# Side-chain swaps in an antibody Fv directed at an archaeal PqqD family protein

The target was a PqqD family protein, or possibly one domain of it, from a Candidatus Bathyarchaeota archaeon. Its site comprised strands and adjoining loops that mixed acidic and hydrophobic side chains.

Target sequence: MKLKFFRESIVLKLSEDWDILEDFNGNSYLLNLKSGEAYEISPVIFRFLSLLDGKKTLKEIIDVLAQTFLNNETFDKSLNFFLKEGLKKGFLKKCFI

Starting Fv: VH: QVQLVQSGAEVKKPGASVKVSCKASGYTFTRHSMNWVRQAPGQGLEWMGNIYLNDGETNYNEKFKNRVTMTRDTSTSTVYMELSSLRSEDTAVYYCARDFLHGLLYWGQGTLVTVSS VL: DIVMTQSPDSLAVSLGERATINCKSSQSLQQSGTTKNPLTWYQQKPGQPPKLLIYWADRRASGVPDRFSGSGSGTDFTLTISSLQAEDVAVYYCQNSKPDRKTFGGGTKVEIK

This is the structural model for those sequences.
């Protein structure tokens, strides 16, 4: 599994006002709790975000996901796009030492 | 079960202040806000503002901005709403309500505040 | 502020018939980055706090009967009770439920004809 624009050793976290939530029907969301901005997200992305603890590297998280989800070119493209959008829109940020 | 328990009814004179408490219990820890909504006798619902338990940030309805203060005590899972310079038109039932996915899902029992001369 | 206007103010419906309540916002409730509308419907019976029925315009809360449905987007929203029951006699409120500034509609009283 390879990420085109990301070093697999990086550590990511959600930005301060963003959280993930499930509704009463099992749909998953990435939500800004103060602005109300919301994205409906897939089970794979929900699981990815749930593993962000400020300690796990991107590689460690991808290895966990690969145990549960199909690891293919479509998955790699989707995750790469999500990471690019997350950093661009500011709901993801890199943890610096 | 999530439960919101409010302080008891109050009778106040014009110009006084009132402070209503709302204690959350059950599985209640969240980053969502606690909201205050009032309802005058025979009238509709009016949102007064909210407070986030995690950082104490508030949003106030402009109508009340200079008279309302919302605070929290995270150690007791309690929020407070204080309304000052009371007038007769402030006579209402005051509800606390917890936000979930931007709807007010959990409500306190309400606190009647009566302002009479 | 976004003004929420409900119509009608009151509604009398025979048991088993359809009740329809309209709610209009003065501005679009569409949120940036989503198709979801933060429009919430509540039911309130005398002496009780409001009960959440519908969130995000069309999603039923847990335990809400299937006869309640919400629809609409942008500025125009509808609550429908497909077959009115005796226990549905209440006042219904719509709400702009944006997290930083919520506004309620004026309410609609539903009665049995």
């Amino acid at each position: 599994m390879k990420l085109k624009f990301f070093r697999e050793s990086i550590v990511l976290k959600l930005s301060e006002d963003w959280d993930i939530l499930e509704d009463f029907n099992g749909n998953s969301y990435l939500l800004n709790l103060k602005s109300g901005e919301a994205y409906e997200i897939s089970p794979v992305i929900f699981r990815f975000l749930s593993l962000l603890d400020g300690k796990k590297t991107l590689k460690e998280i991808i290895d966990v996901l690969a145990q549960t989800f199909l690891n293919n070119e479509t998955f790699d493209k989707s995750l790469n796009f999500f990471l690019k959008e997350g950093l661009k829109k500011g709901f993801l940020k890199k943890c610096f030492i | 079960q999530v439960q919101l328990v409010q302080s008891g009814a109050e009778v106040k004179k014009p110009g006084a202040s009132v402070k209503v408490s709302c204690k959350a219990s059950g599985y209640t820890f969240t980053r969502h806000s606690m909201n205050w909504v009032r309802q005058a006798p025979g009238q509709g619902l009016e949102w007064m503002g909210n407070i986030y338990l995690n950082d104490g940030e508030t949003n106030y309805n402009e109508k009340f901005k200079n008279r309302v203060t919302m605070t929290r005590d995270t150690s007791t899972s309690t929020v407070y709403m204080e309304l000052s310079s009371l007038r007769s038109e402030d006579t209402a039932v005051y509800y606390c309500a917890r936000d979930f996915l931007h709807g007010l899902l959990y409500w306190g029992q309400g606190t009647l505040v009566t302002v009479s001369s | 502020d976004i003004v929420m206007t409900q119509s009608p103010d009151s509604l009398a419906v025979s048991l088993g018939e359809r009740a329809t309540i309209n709610c209009k916002s003065s501005q679009s409730l569409q949120q940036s980055g989503t198709t979801k509308n933060p429009l919430t419907w509540y039911q309130q019976k005398p002496g009780q706090p409001p009960k959440l029925l519908i969130y995000w315009a069309d999603r039923r809360a847990s335990g809400v009967p299937d006869r309640f449905s919400g629809s609409g987007s942008g500025t125009d929203f509808t609550l429908t009770i497909s077959s009115l029951q005796a226990e549905d006699v209440a006042v219904y409120y719509c709400q702009n439920s944006k997290p930083d500034r919520k506004t309620f509609g004026g309410g609609t009283k539903v009665e049995i004809k």

Binder residues are labelled HC (heavy chain) or LC (light chain), unlabelled residues belong to the target, and numbering is sequential along each chain. All structures and binding effects described here were computed, not measured.

In the starting model, HC Phe100, HC Leu105, LC Tyr55 and LC Ser62 gathered around target Phe24. HC Tyr52 lay against Leu33 and Lys34, while HC Asp55 and HC Glu57 formed salt bridges with that lysine. Each round began from the best design so far, and only improvements were carried forward.

## Round 1: HC Phe100 to Val, LC Trp56 to Val, LC Pro99 to Asp

The variant with these swaps was predicted to be a weaker binder than the starting design. HC Phe100 had rested on target Phe24, LC Trp56 on Tyr29, and LC Pro99 on Lys34 through Gly36. The variant could not be placed reliably, so lost packing was only a plausible explanation.

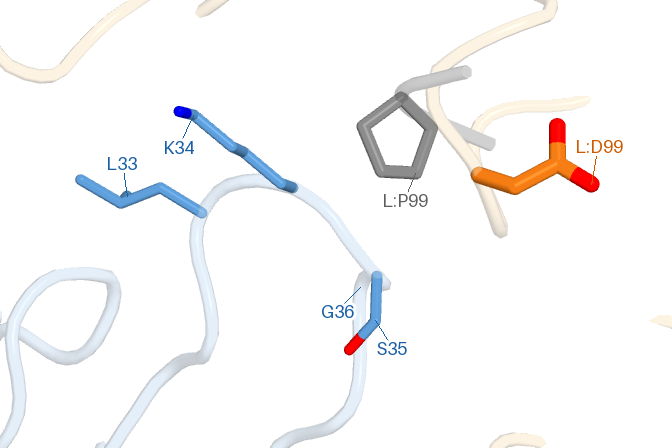
LC Pro99 (gray) to Asp (orange), laid onto the earlier pose, with target Leu33 through Gly36 in blue. These views use one predicted model apiece and draw its polar contacts as dashes; the text counts only contacts that most of the models share.

## Round 2: HC Tyr52 to Leu, HC Asp55 to Gln, HC Leu105 to Gly

Judged against the starting design, these swaps diminished predicted binding. No dependable pose emerged. HC Gln55 lacked the charge that had paired with target Lys34, HC Leu52 could not hydrogen-bond to the Leu33 backbone, and HC Gly105 offered Phe24 no side chain; any of these might have mattered.

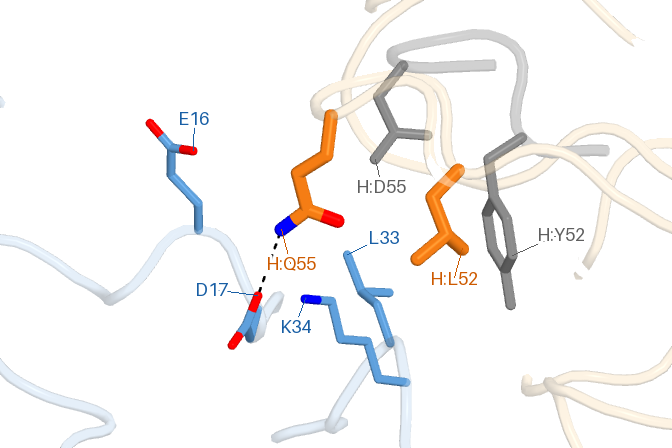
HC Asp55 to Gln and HC Tyr52 to Leu, with target Glu16, Asp17, Leu33 and Lys34.

## Round 3: HC Asn54 to Arg, LC Arg59 to Ala

With these swaps, recognition of the target was expected to improve, and both were kept. HC Asn54 had made no stable contact, whereas the longer, positive arginine formed salt bridges with target Glu16 and Asp17, despite lying near Lys34. LC Ala59 gave up a salt bridge to Asp23 and a hydrogen bond to Tyr29, while LC Tyr55 gained a hydrogen bond to the Phe24 backbone. The new charge pairing may have outweighed the losses, but neither swap was tested alone.

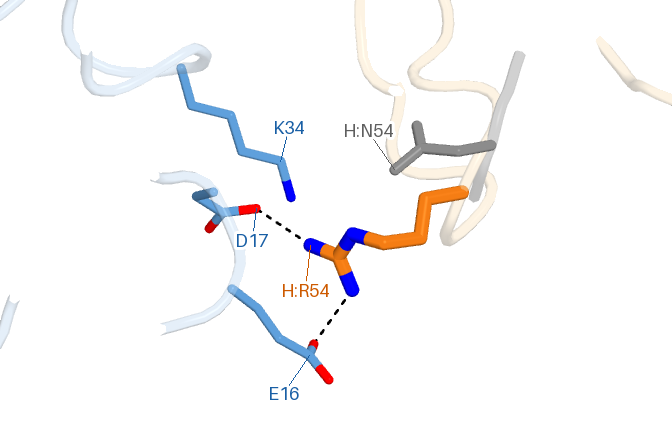
HC Asn54 to Arg, with target Glu16, Asp17 and Lys34.

## Round 4: HC Tyr52 to Ser, LC Gly33 to Leu, LC Asp100 to Gln

The prediction classed this mutant as affinity-reducing relative to the round 3 design. LC Leu33 reached target Glu37 and Tyr39, and LC Gln100 hydrogen-bonded to the Lys34 backbone. However, the small HC Ser52 lost the tyrosine's hold on Leu33 and Lys34, which the added contacts may not have repaid.

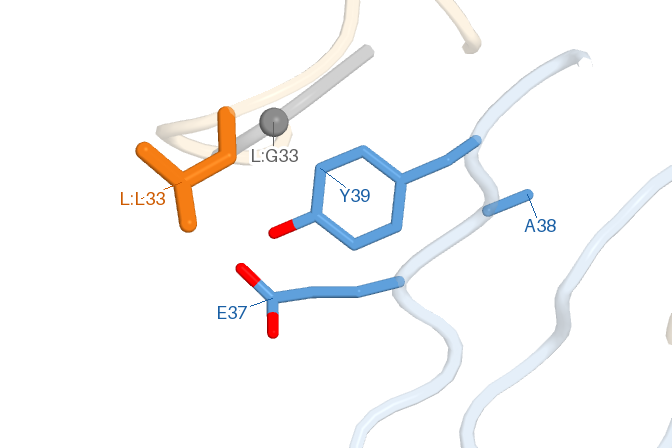
LC Gly33 to Leu, with target Glu37, Ala38 and Tyr39.

## Round 5: HC Leu101 to Tyr, LC Tyr55 to Gly

As modelled, this pair was a probable impairment, and a large one. HC Tyr101 traded contact with target Asp23 for Leu31, Leu33 and a hydrogen bond to Asp19. LC Gly55 lost the tyrosine's packing and hydrogen bonds with Asp23 and Phe24, and HC Phe100 also left Phe24, suggesting that the aromatic cluster there had come apart.

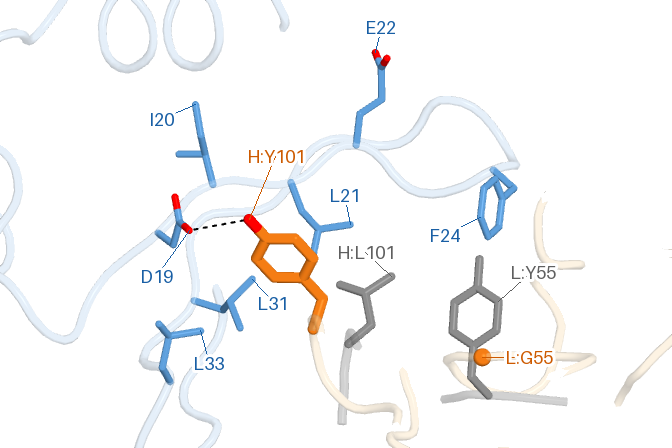
HC Leu101 to Tyr and LC Tyr55 to Gly, with target Asp19, Leu21, Phe24, Leu31 and Leu33.

## Round 6: LC Gly33 to Val, LC Arg60 to Glu

In the model, this variant looked like a far worse binder than the best design so far. LC Val33 engaged target Glu37 and Tyr39, but LC Tyr55 lost its Asp23 packing and its bond to the Phe24 backbone. LC Glu60, like the arginine, only grazed Phe24, although the charge reversal may have suited this acidic site poorly.

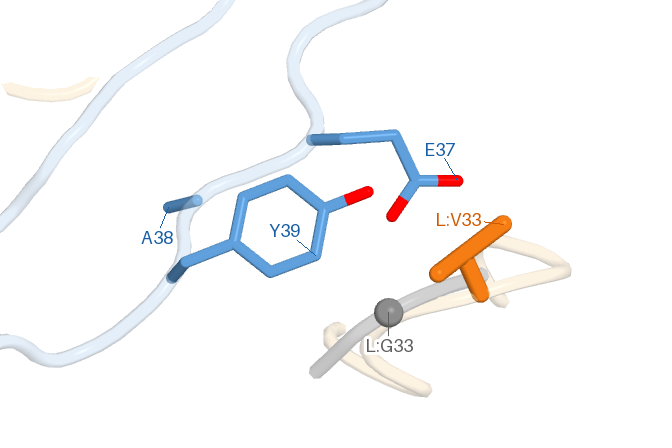
LC Gly33 to Val, with target Glu37, Ala38 and Tyr39.

## Round 7: LC Lys98 to Asp

The LC Lys98 to Asp variant was predicted to bind far more weakly than the best design so far. The lysine had no persistent target contact and the variant no reliable pose, so contacts gave no explanation. Repulsion from the acidic site or a disturbed binder loop was possible.

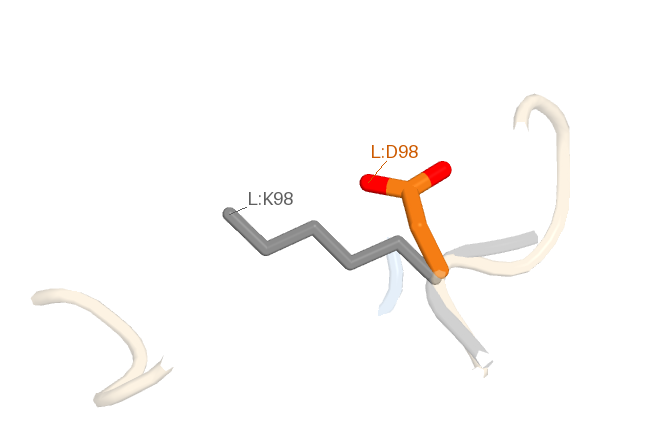
LC Lys98 to Asp, laid onto the earlier pose, with no target residue near enough to draw.

## Round 8: HC Arg31 to Lys

Compared with the best design so far, HC Arg31 to Lys conferred essentially no change in predicted binding. A hydrogen bond to the target Trp18 backbone gave way to packing against Leu33, which HC His32 ceased to touch. With the charge conserved, the exchange was apparently even.

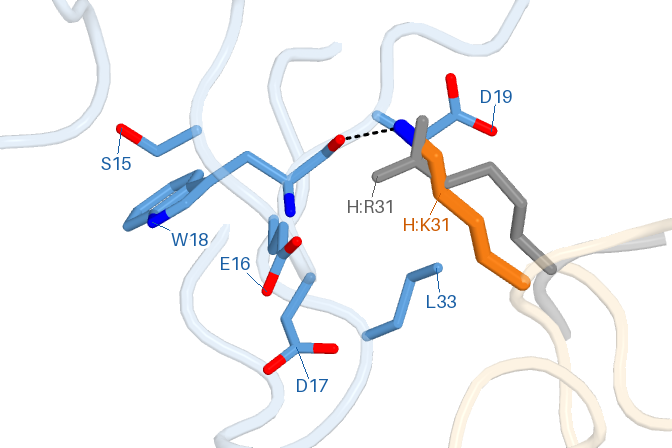
HC Arg31 to Lys, with target Ser15 through Asp19 and Leu33.

## Round 9: HC Arg31 to Lys, LC Ser32 to Lys, LC Asp100 to Ser

With these swaps, recognition was expected to continue largely unaltered. The pose shifted: HC Lys31 formed a salt bridge with target Asp19, and HC Tyr52 moved its hydrogen bond from the Leu33 backbone to Asp17. The LC swaps removed only glancing contacts, with Glu37 and Lys34.

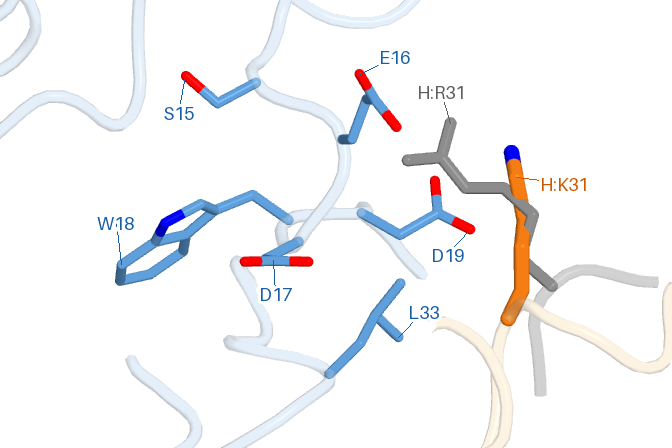
HC Arg31 to Lys, with target residues including Trp18, Asp19 and Leu33.

## Round 10: LC Pro99 to Tyr

The LC Pro99 to Tyr mutant was computed to be affinity-reducing. Proline had fitted against target Leu33 through Gly36, whereas tyrosine merely brushed Glu37. The compact ring probably matched this turn better than a bulky one, and new HC hydrogen bonds to Asp17 and the Leu33 backbone evidently did not compensate.

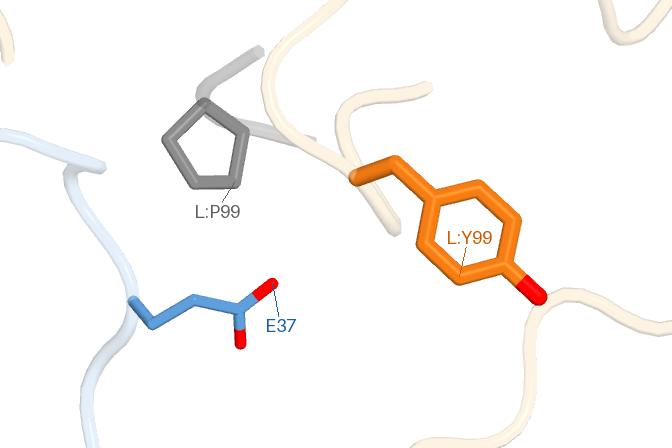
LC Pro99 to Tyr beside target Glu37, with the old binder laid onto the new pose.

## Round 11: HC Phe100 to Trp, HC Gly103 to Ala, LC Ser32 to Lys

These swaps were a probable improvement in modelled binding, and all were retained. HC Trp100 kept the contact with target Phe24 and extended to Asp23, while HC Leu101 gained Tyr29. Neither HC Ala103 nor LC Lys32 touched the target consistently. The broader ring was a plausible contributor, but could not be separated from loop stiffening by alanine or the added positive charge.

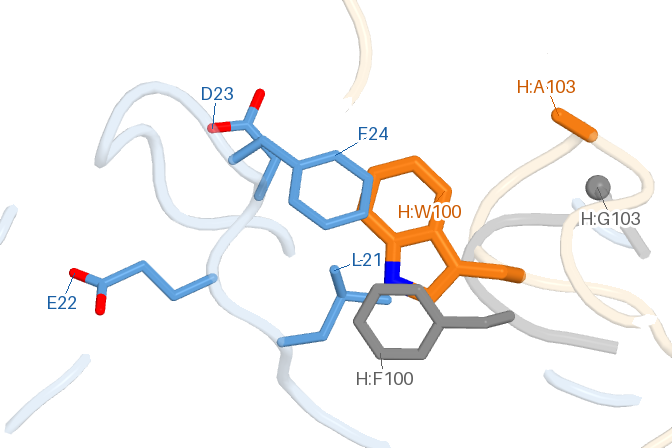
HC Phe100 to Trp and HC Gly103 to Ala, with target Leu21 through Phe24.

## Round 12: LC Tyr55 to His

By prediction, the LC Tyr55 to His variant looked like a worse binder than the round 11 design. This framework tyrosine had lain against target Asp23 and Phe24, hydrogen-bonding to Asp23, Asn25 and the Phe24 backbone. Histidine retained only the Phe24 packing, implying that tyrosine's reach and hydroxyl mattered.

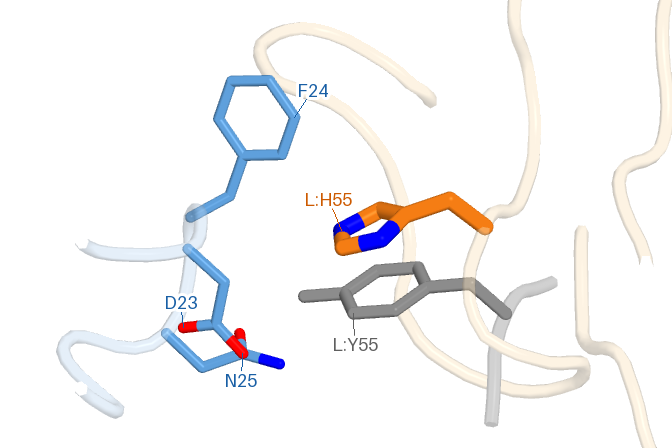
LC Tyr55 to His, with target Asp23, Phe24 and Asn25.

## Round 13: HC Leu53 to Pro

The HC Leu53 to Pro variant was predicted to be a stronger binder and became the best design so far. Neither residue held a target contact, and LC Pro99 lost its packing with Ser35, so contacts did not explain the gain. Proline may have steadied the loop bearing HC Tyr52 and HC Arg54.

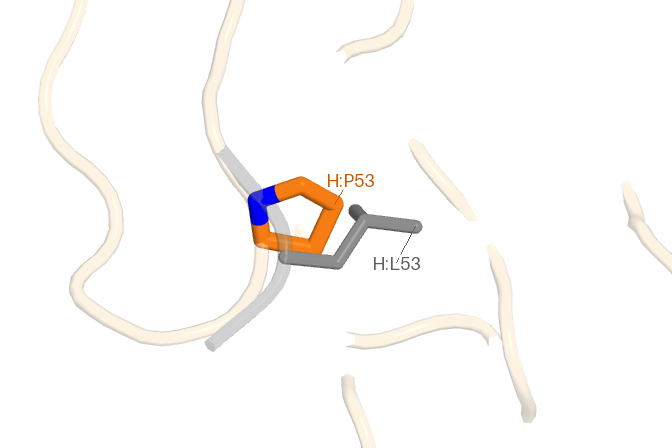
HC Leu53 to Pro, with no target residue near enough to draw.

## Round 14: HC Arg31 to Lys, HC Tyr52 to Phe, LC Ala59 to Leu

Judged against the round 13 design, these swaps left predicted binding about the same. HC Phe52 lost the hydrogen bond to target Asp17 but still lay against Asp17, Leu33 and Lys34, suggesting that the ring mattered more than the hydroxyl. HC Lys31 shed arginine's backbone hydrogen bonds yet kept the Asp19 salt bridge, and LC Leu59 only skimmed the surface.

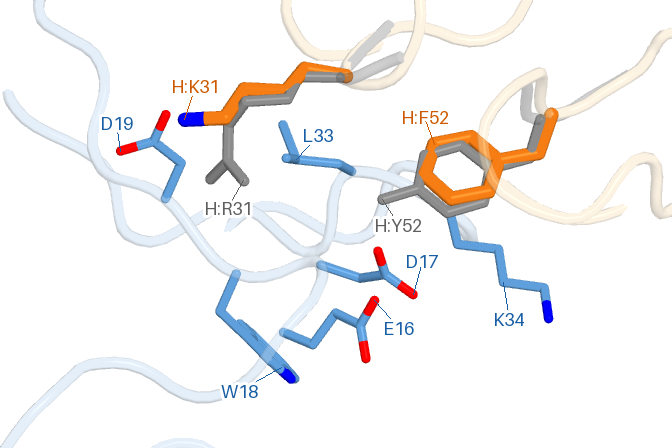
HC Tyr52 to Phe and HC Arg31 to Lys, with target Glu16 through Asp19, Leu33 and Lys34.

## Round 15: LC Ser62 to Asn, LC Asp100 to Ser

With this pair, recognition was expected to remain much as before. LC Asn62 met target Phe24 as the serine had, and LC position 100 made no lasting contact with either side chain.

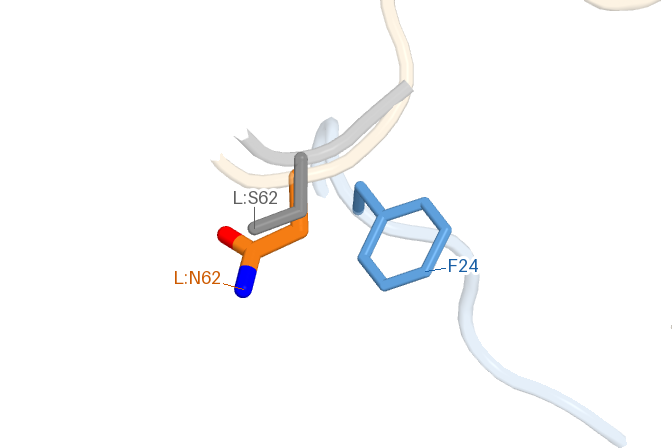
LC Ser62 to Asn, with target Phe24.

## Round 16: HC Asp55 to Gln, HC Leu101 to Tyr

The prediction classed this mutant as strongly affinity-reducing. HC Asp55 had paired with target Lys34 and HC Leu101 had rested on Tyr29; the variant yielded no trustworthy pose. Both swaps had appeared in earlier unfavorable combinations but never alone, so lost charge and excess bulk both remained candidate causes.

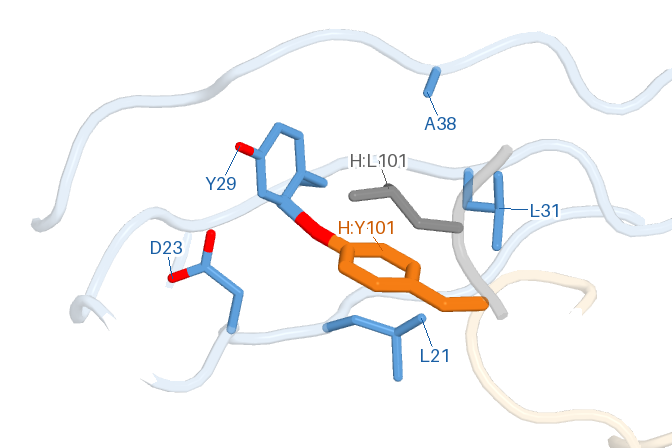
HC Leu101 to Tyr, with target Leu21, Asp23, Tyr29, Leu31 and Ala38.

## Round 17: LC Arg60 to Lys

LC Arg60 to Lys was a probable wash in computed binding and was not adopted. Arginine had only brushed target Phe24 and Asn25. Lysine preserved the charge and added a backbone hydrogen bond with Asn25, without evident benefit.

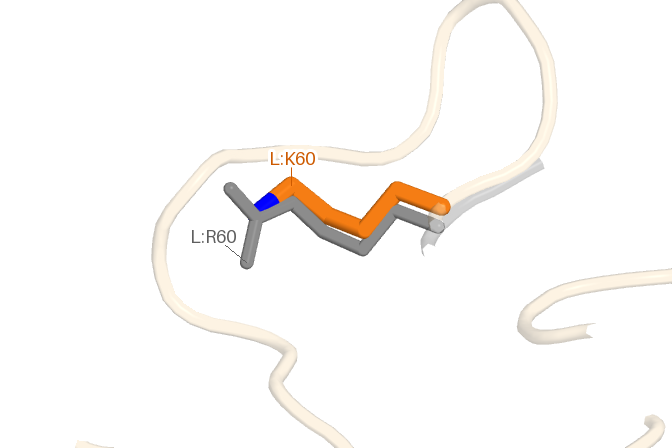
LC Arg60 to Lys, with no target residue near enough to draw.

## The resulting design and the target's preferences

The best design overall was that of round 13, predicted to bind far better than the start. It carried HC Leu53 to Pro, HC Asn54 to Arg, HC Phe100 to Trp, HC Gly103 to Ala, LC Ser32 to Lys and LC Arg59 to Ala, and its interface was modelled with confidence.

Final Fv: VH: QVQLVQSGAEVKKPGASVKVSCKASGYTFTRHSMNWVRQAPGQGLEWMGNIYPRDGETNYNEKFKNRVTMTRDTSTSTVYMELSSLRSEDTAVYYCARDWLHALLYWGQGTLVTVSS VL: DIVMTQSPDSLAVSLGERATINCKSSQSLQQKGTTKNPLTWYQQKPGQPPKLLIYWADARASGVPDRFSGSGSGTDFTLTISSLQAEDVAVYYCQNSKPDRKTFGGGTKVEIK

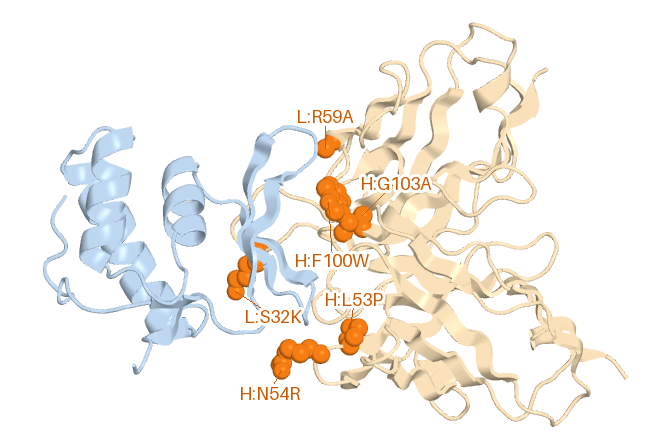
The final complex, with the target pale blue, the binder pale orange and side chains differing from the start as orange spheres.

The predictions favored aromatic packing around target Asp23 and Phe24, supplied by HC Trp100 and the hydrogen-bonding LC Tyr55, with HC Leu101 and LC Trp56 covering Tyr29. Along Leu33 through Gly36, they favored an aromatic ring at HC 52 and a compact proline at LC 99, with a noncontacting proline at HC 53 in support. The preferred charges complemented the target: HC Arg54 for Glu16 and Asp17, arginine or lysine at HC 31 for Asp19, and acids at HC 55 and HC 57 for Lys34.

Single swaps argued against histidine at LC 55, tyrosine at LC 99 and aspartate at LC 98. Less certainly, combined swaps argued against nonaromatic residues at HC 52, glutamine at HC 55, tyrosine at HC 101, glutamate at LC 60 and branched hydrophobic residues at LC 33. Overall, the predictions favored preserving the hold on Phe24 and the Lys34 loop over gaining new contacts at its expense.